# A nanobody at the surface of an Hpt domain

A cysteine lies on one helix of our site, with hydrophobic side chains beside it and acidic ones close by. It belongs to an Hpt domain-containing protein from Rhodobacterales, and our binder is a nanobody.

Here is the target: MFDFTPPSEHTGFASSDAFDELRGFVEEHREGLFAAAELLGATPGLRLAQAALDGVAAPQLPTRSTMRALAGLLDLLMLEHVHDPSRIEAAQFALIDPASPVVEDICLLADGLEEALTSCQEGVAGRAAA

And the starting design: DVQLVESGGGSVQAGGSLRLSCAASGRTSSIKANAWFRQAPGKEREFVVAINRNRGSTSYADSVKGRFTISVDNAKDTVYLQMNSLKPEDTAVYYCAASEFGTFWYSRFDYWGLGTQVTVSS

Predicted starting complex, target first:
Amino acid sequence: MFDFTPPSEHTGFASSDAFDELRGFVEEHREGLFAAAELLGATPGLRLAQAALDGVAAPQLPTRSTMRALAGLLDLLMLEHVHDPSRIEAAQFALIDPASPVVEDICLLADGLEEALTSCQEGVAGRAAA
Amino acid sequence: DVQLVESGGGSVQAGGSLRLSCAASGRTSSIKANAWFRQAPGKEREFVVAINRNRGSTSYADSVKGRFTISVDNAKDTVYLQMNSLKPEDTAVYYCAASEFGTFWYSRFDYWGLGTQVTVSS
């Protein structure tokens, strides 16, 4: 009997492969994600990033709590709440020079995290035919 | 390149409704976010609403929450702004904008329409 599939791609854990890609993204951009979260959300933003990134770095699959933290981190990076005056994001956003090079850095981090998370949500255990 | 053309502006009494359209053409598949901005005479251009096309998430300026709704028709490459319960303070030129990023930074919206006038009278 011939094995038709590569070992890691066909273990029946396609969601595990997508999480490995998410983990890789987080490891590569860890410092940038923390810096962006602190800039955009102050100490609460930093705590959110800590929870999300530690949860992704753990050896097991991310928990529901970790996924909520990741969704919150993505909302922060995407500026979802900067126009809500009851939230710290509004005050932090007002302090950022829109011409600063950090803006492009945040845009790239946000898009990268979104792509990685979308892959996890759309991932199907096993494989899909073309 | 992306071109944006607004339509649907006009004059309306306070309490009325208008629906703005923004037709996109060109390299529209590269667009990840759409937004509406507005500028009243003598004032700075201000954010009204944005939508991330992939997530469907939205962010509204506090002054329009509950009254305005953004939507996207991907098949027609058209973005809409439904404006209800209009107030004289909503009088402005409304601009459609688009970004190749999913974030809502004003400085990263590289594509802009020429604007459409909305006038709300008492």

Every structure is predicted, and every effect is a computed assessment of the interface rather than a measurement. Numbering runs sequentially along each chain, with no antibody scheme. Each trial builds on the current lead, the best design so far.

## CDR3 and its CDR2 neighbours

Our first entry is F104H, in the binder's CDR3: a large predicted regression from the starting design. The phenylalanine only grazes target M78, L79 and E80, yet the histidine variant cannot be placed reliably. Perhaps a smaller, more polar ring suits these surroundings poorly, but such light contacts hardly explain the size of the loss.

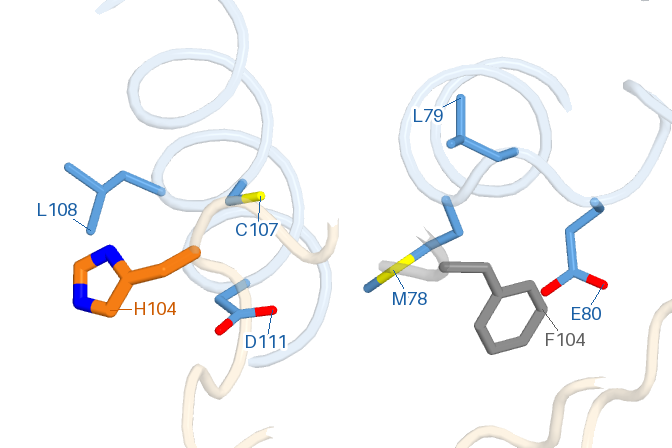
F104H is overlaid on the earlier pose near target M78, L79 and E80, with the old side chain gray, the new one orange and target residues blue. In every panel, a dashed line is a polar contact in that particular model; the text follows the consensus of the predictions, so the two can differ.

Judged against the current lead, S107R in CDR3 confers diminished predicted binding. The serine lies just within reach of target P98 and V103; with arginine, the binding position becomes uncertain. A long, charged side chain may be hard to accommodate beside those nonpolar residues.

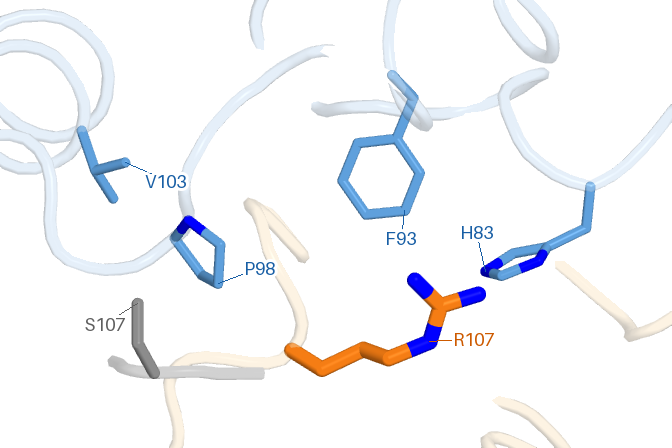
S107R is overlaid on the earlier pose near target P98 and V103.

Predicted affinity for the N52D variant, in CDR2, goes down sharply. The asparagine hydrogen-bonds to target E114, while the aspartate variant has no dependable placement. The shapes are similar, so the likely trouble is one negative charge facing another.

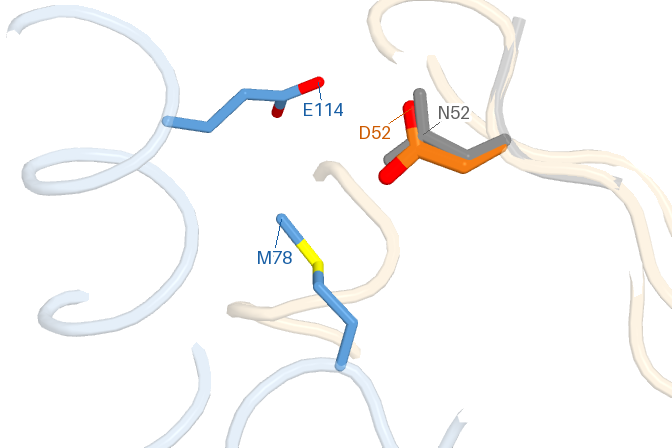
N52D is overlaid on the earlier pose near target M78 and E114.

## The hydrophobic pocket

Here is the call for W105F in CDR3: predicted binding is far up, and this becomes the current lead. Both rings nestle against target L79, F93, I96 and V103. Phenylalanine gives up target L40 and C107, our cysteine, and picks up I106, so the smaller ring may simply seat better. Binder N52 also loses its hydrogen bond to target E114, suggesting that this bond is dispensable.

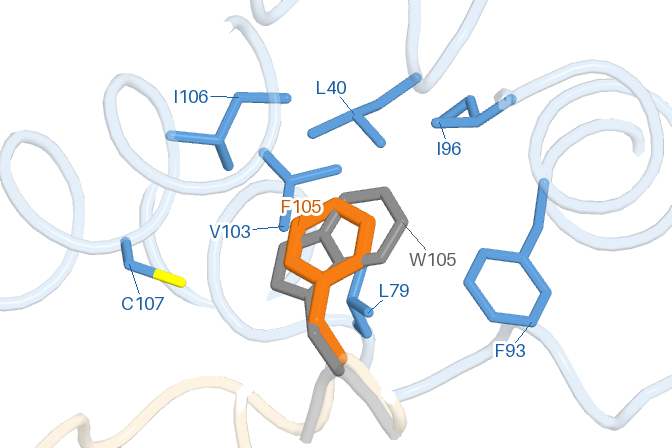
W105F is shown among target L40, L79, F93, I96, V103, I106 and C107.

The next entry combines T103A, F105W and S107G in CDR3: a large predicted regression. Alanine keeps target M78 but loses C107, glycine gives up the serine's hydrogen bond to the backbone of target P98, and tryptophan adds target C107 to the pocket contacts. The previous trial makes tryptophan a suspect, though these substitutions cannot be separated here.

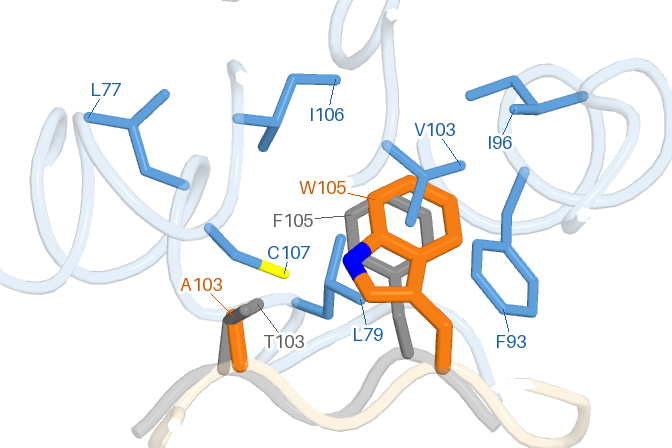
F105W and T103A are shown with target L77, L79, F93 and C107.

## The acidic patch and the pocket rim

Judged against the current lead, R55F in CDR2 confers greatly diminished predicted binding. Arginine forms salt bridges with target D75 and E80 while lying against L74, M78 and E114. With phenylalanine, no convincing complex emerges. A ring can offer packing, but this acidic patch probably needs the positive charge too.

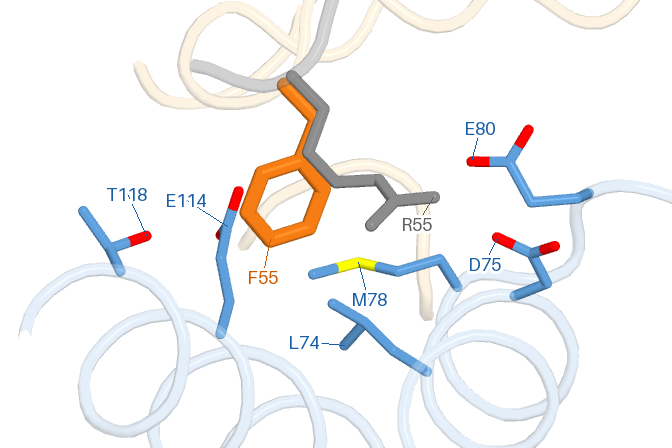
R55F is overlaid on the earlier pose near target L74, D75, E80 and E114.

Predicted affinity for the Y106P variant goes up substantially, and we carry it forward alongside W105F. This CDR3 tyrosine touches target F93 and H83, hydrogen-bonding to the latter. Proline keeps only the F93 contact, while binder T103 gains a hydrogen bond to the backbone of target M78. Proline restricts the backbone, so it may hold the loop in a shape that fits the site.

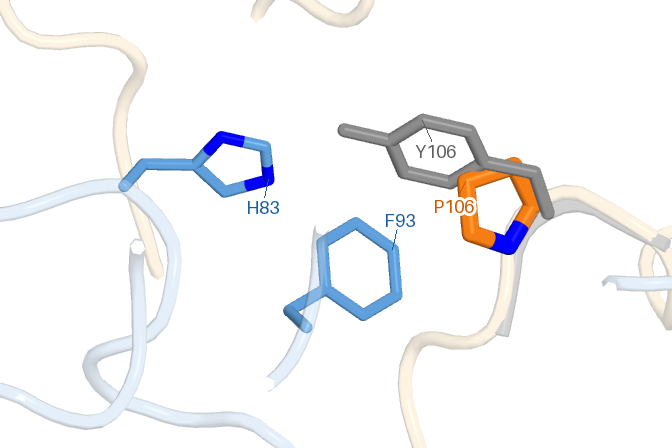
Y106P is shown beside target H83 and F93.

The call for S57A in CDR2 is that predicted binding is about flat, so the current lead stays. The serine's hydrogen bond to target E80 gives way to a glancing contact. Meanwhile, binder N52 regains its bond to target E114 and binder F104 settles against target E80, which may offset the loss.

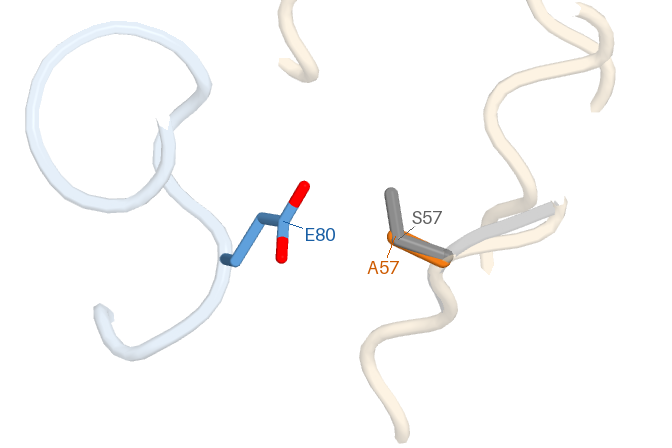
S57A is shown beside target E80.

Our entry for R55Y in CDR2, with E100H and G102R in CDR3, is a large predicted regression. In the current lead, binder R55 pairs with target D75 and E80, binder E100 brushes target D111, and the backbone of binder G102 hydrogen-bonds to that same aspartate. The variant has no trustworthy placement. Lost salt bridges or crowding at the glycine position could each contribute.

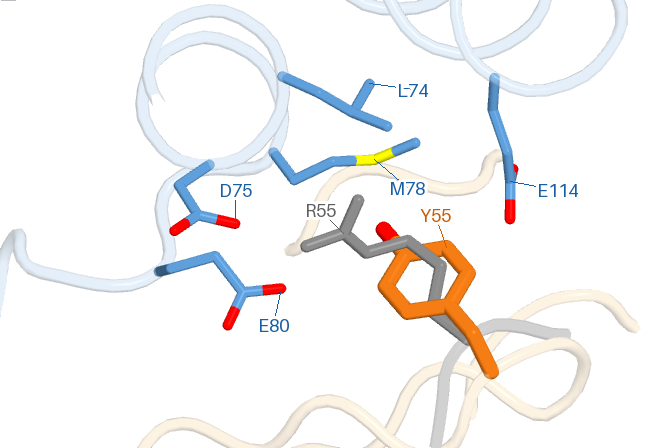
R55Y is overlaid on the earlier pose near target D75, E80 and E114.

## Along the cysteine's helix

Judged against the current lead, S99G, F101Y and T103A together confer improved predicted binding, and all these CDR3 substitutions carry forward. Tyrosine keeps the ring against target C107 and L108 and adds packing and a hydrogen bond to target E104, which loses its salt bridge with binder R108. Alanine still touches target M78 but drops the contact with C107 and the hydrogen bonds to the L77 and M78 backbone. Binder position 99 makes no lasting contact either way. The tyrosine bond is an attractive explanation, but no variant isolates it.

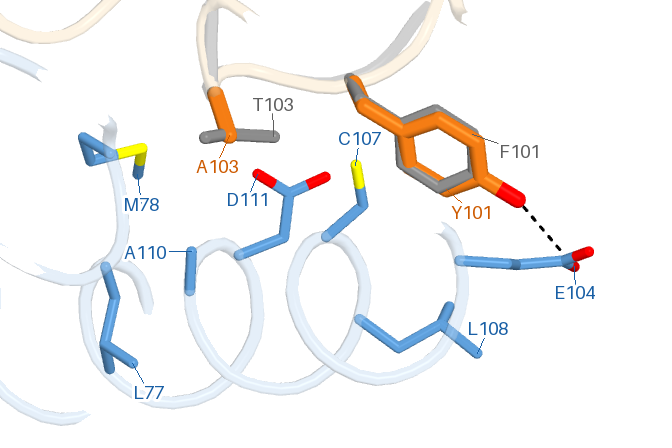
T103A and F101Y are shown with target L77, M78, E104, C107 and L108.

Predicted affinity for the F105I variant goes down steeply. In the current lead, the phenylalanine reaches target L79, F93, I96, V103, I106 and C107. Isoleucine retains only L79, F93 and V103. Being hydrophobic is apparently not enough: a short, branched side chain seems to underfill this pocket, while tryptophan may be too bulky.

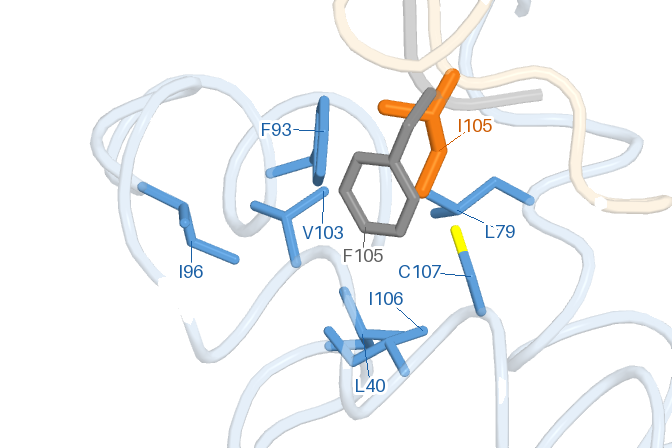
F105I is shown among target L79, F93, I96, V103, I106 and C107.

## Where CDR2 and CDR3 meet the target loop

The next entry, R55K with Y101W and F104I, is a large predicted regression. The original residues supply salt bridges to target D75 and E80, a hydrogen bond to target E104, and packing against target L79 and E80, respectively. The variant's position is unresolved. Lysine keeps the charge without arginine's broad hydrogen-bonding group, tryptophan lacks the hydroxyl, and isoleucine lacks the ring; any of these might matter.

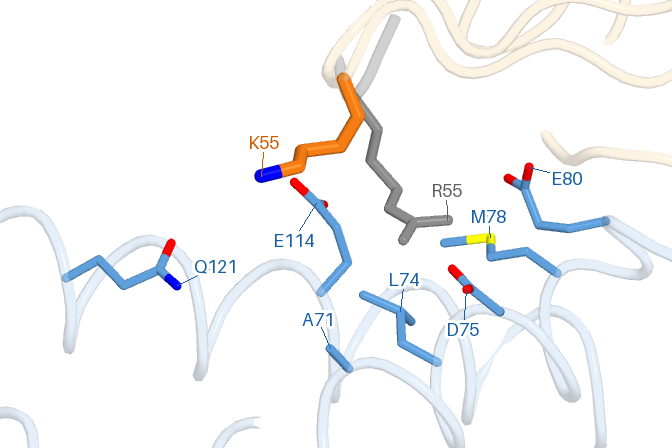
R55K is overlaid on the earlier pose near target L74, D75, E80 and E114.

Here is the call for S57T: predicted binding is essentially flat, and we keep the serine. Threonine preserves the hydrogen bond to target E80 and adds some packing there. Taken with the alanine result, this suggests that the position accepts small side chains with or without a hydroxyl.

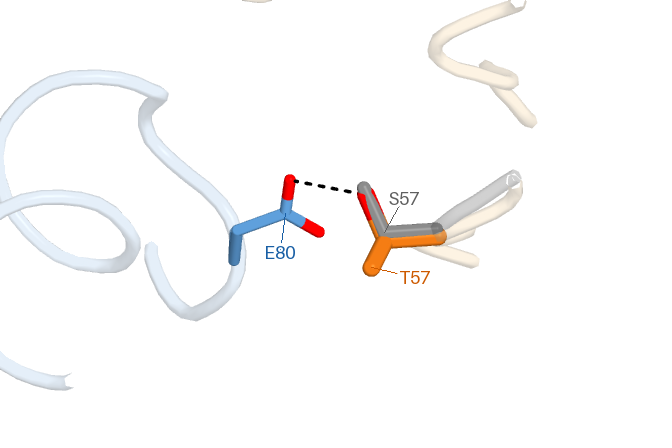
S57T is shown beside target E80.

Our entry for K32N, R55K and F104Y, spanning all three CDRs, is a large predicted regression. Binder K32 forms a salt bridge with target D111, which neutral asparagine cannot do. The other substitutions alter the side chain facing target D75 and E80 and add a hydroxyl to the ring beside target L79. No reliable complex results, and since R55K again comes with company, we cannot say how lysine would fare alone.

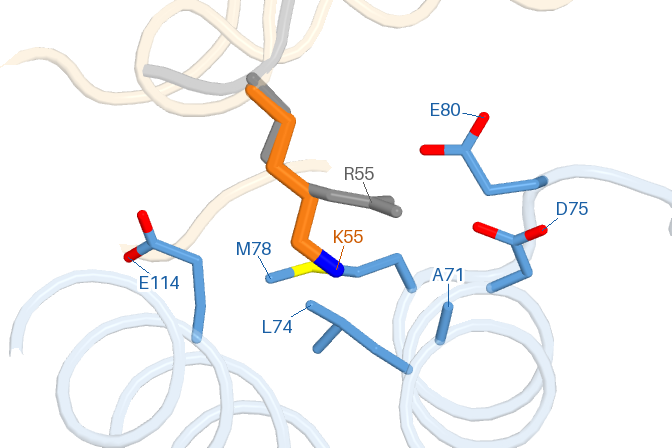
R55K is overlaid on the earlier pose near target D75, M78 and E80.

Judged against the current lead, T58W, Y101W and S107Y confer much weaker predicted binding. Binder T58 only skims target E80, while binder Y101 hydrogen-bonds to target E104 and binder S107 to the backbone of target P98. Every replacement is bulkier, so crowding is plausible, but the variant is placed too uncertainly for us to locate it.

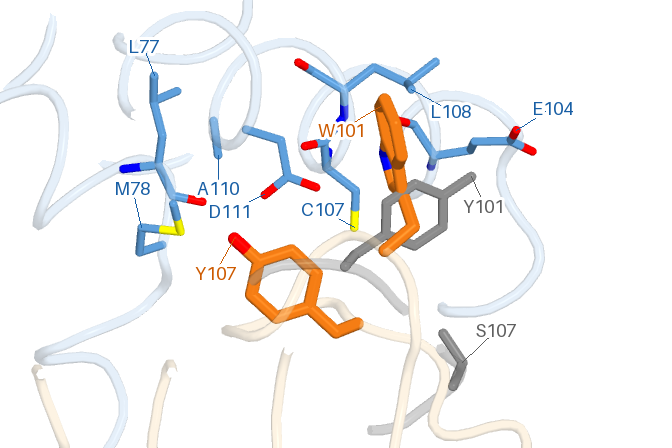
Y101W and S107Y are overlaid on the earlier pose with target E104, C107, L108 and D111.

Predicted affinity for the variant carrying N54Y, S59N and Y101E goes far down. In CDR2, N54 makes only faint contact with target E114, and S59 hydrogen-bonds to the backbone of target E80. The new contacts cannot be read with confidence. Glutamate would replace a packed ring with a negative charge near target E104, a plausible penalty, though the CDR2 substitutions may share the cost.

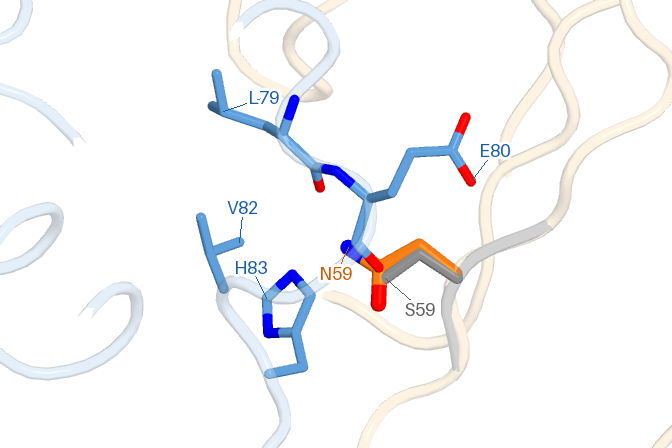
S59N is overlaid on the earlier pose near target L79, E80, V82 and H83.

The call for S59R, F104I and F105L is that predicted binding is sharply down. Arginine rests against target H83, abandoning the serine's bond to target E80. Isoleucine loses the backbone hydrogen bond to target M78 and the packing against L79 and E80, and leucine reaches only target L79 and F93. The salt bridge from binder K32 to target D111 disappears too. The losses are too widespread to pin on one substitution.

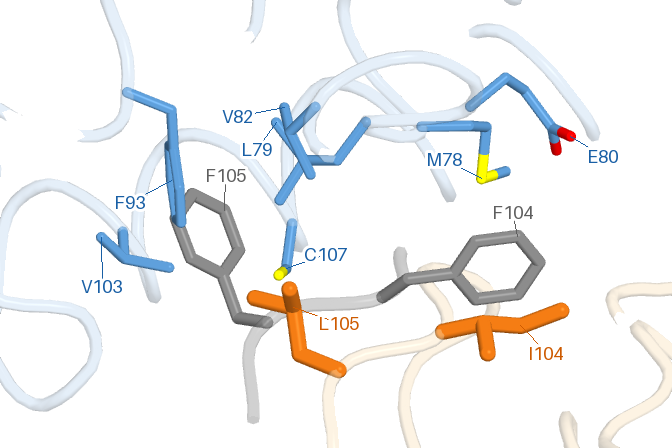
F105L and F104I are shown with target M78, L79, E80, F93 and V103.

The entry for F104S is a large predicted regression from the current lead. Phenylalanine lies against target L79 and E80, with its backbone hydrogen-bonded to that of target M78; the serine variant finds no well-defined position. Serine has the same backbone groups, so the ring itself probably matters, perhaps by supporting the loop. That reading also fits the histidine result.

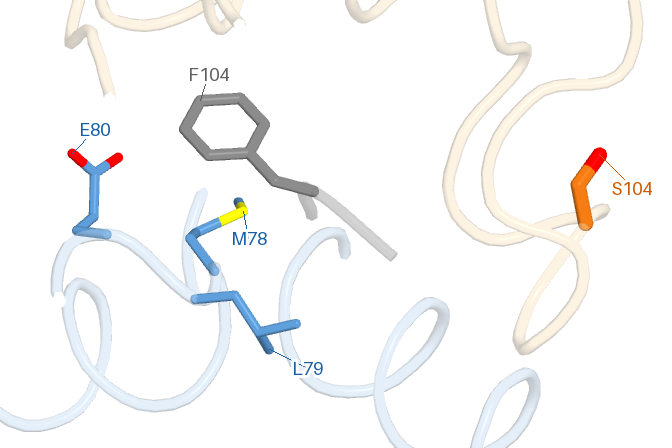
F104S is overlaid on the earlier pose near target M78, L79 and E80.

## The interface as a whole

The best design carries S99G, F101Y, T103A, W105F and Y106P, all in CDR3. Its interface is modelled with confidence, and its predicted binding is far better than that of the start.

Here is its sequence: DVQLVESGGGSVQAGGSLRLSCAASGRTSSIKANAWFRQAPGKEREFVVAINRNRGSTSYADSVKGRFTISVDNAKDTVYLQMNSLKPEDTAVYYCAAGEYGAFFPSRFDYWGLGTQVTVSS

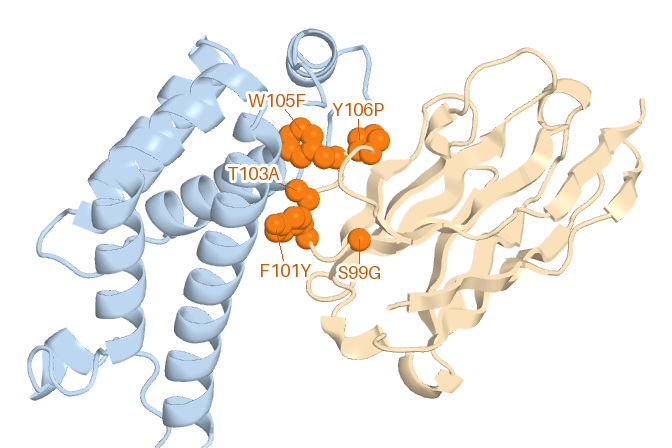
The whole final complex shows the target in pale blue and the binder in pale orange, with side chains that differ from the start as orange spheres.

So what does this target want? The predictions favor phenylalanine at binder position 105, filling the hydrophobic pocket, with proline at 106 and another phenylalanine at 104. They also favor tyrosine at binder 101, facing target E104, though only as tested with glycine at 99 and alanine at 103.

Around that core, the favored design meets acids with positive charges and hydrogen bonds. Binder R55 pairs with target D75 and E80, binder K32 and the G102 backbone engage target D111, and small serines at binder 59 and 107 bond to the target backbone. Binder position 57 tolerates serine, alanine or threonine.

In the binder, the predictions argue against tryptophan or isoleucine at 105, histidine or serine at 104, an acid at 52, an aromatic ring at 55 and arginine at 107. They favor a ring sized to the pocket, on a loop shaped to present it, with positive charge placed where the target's acids are.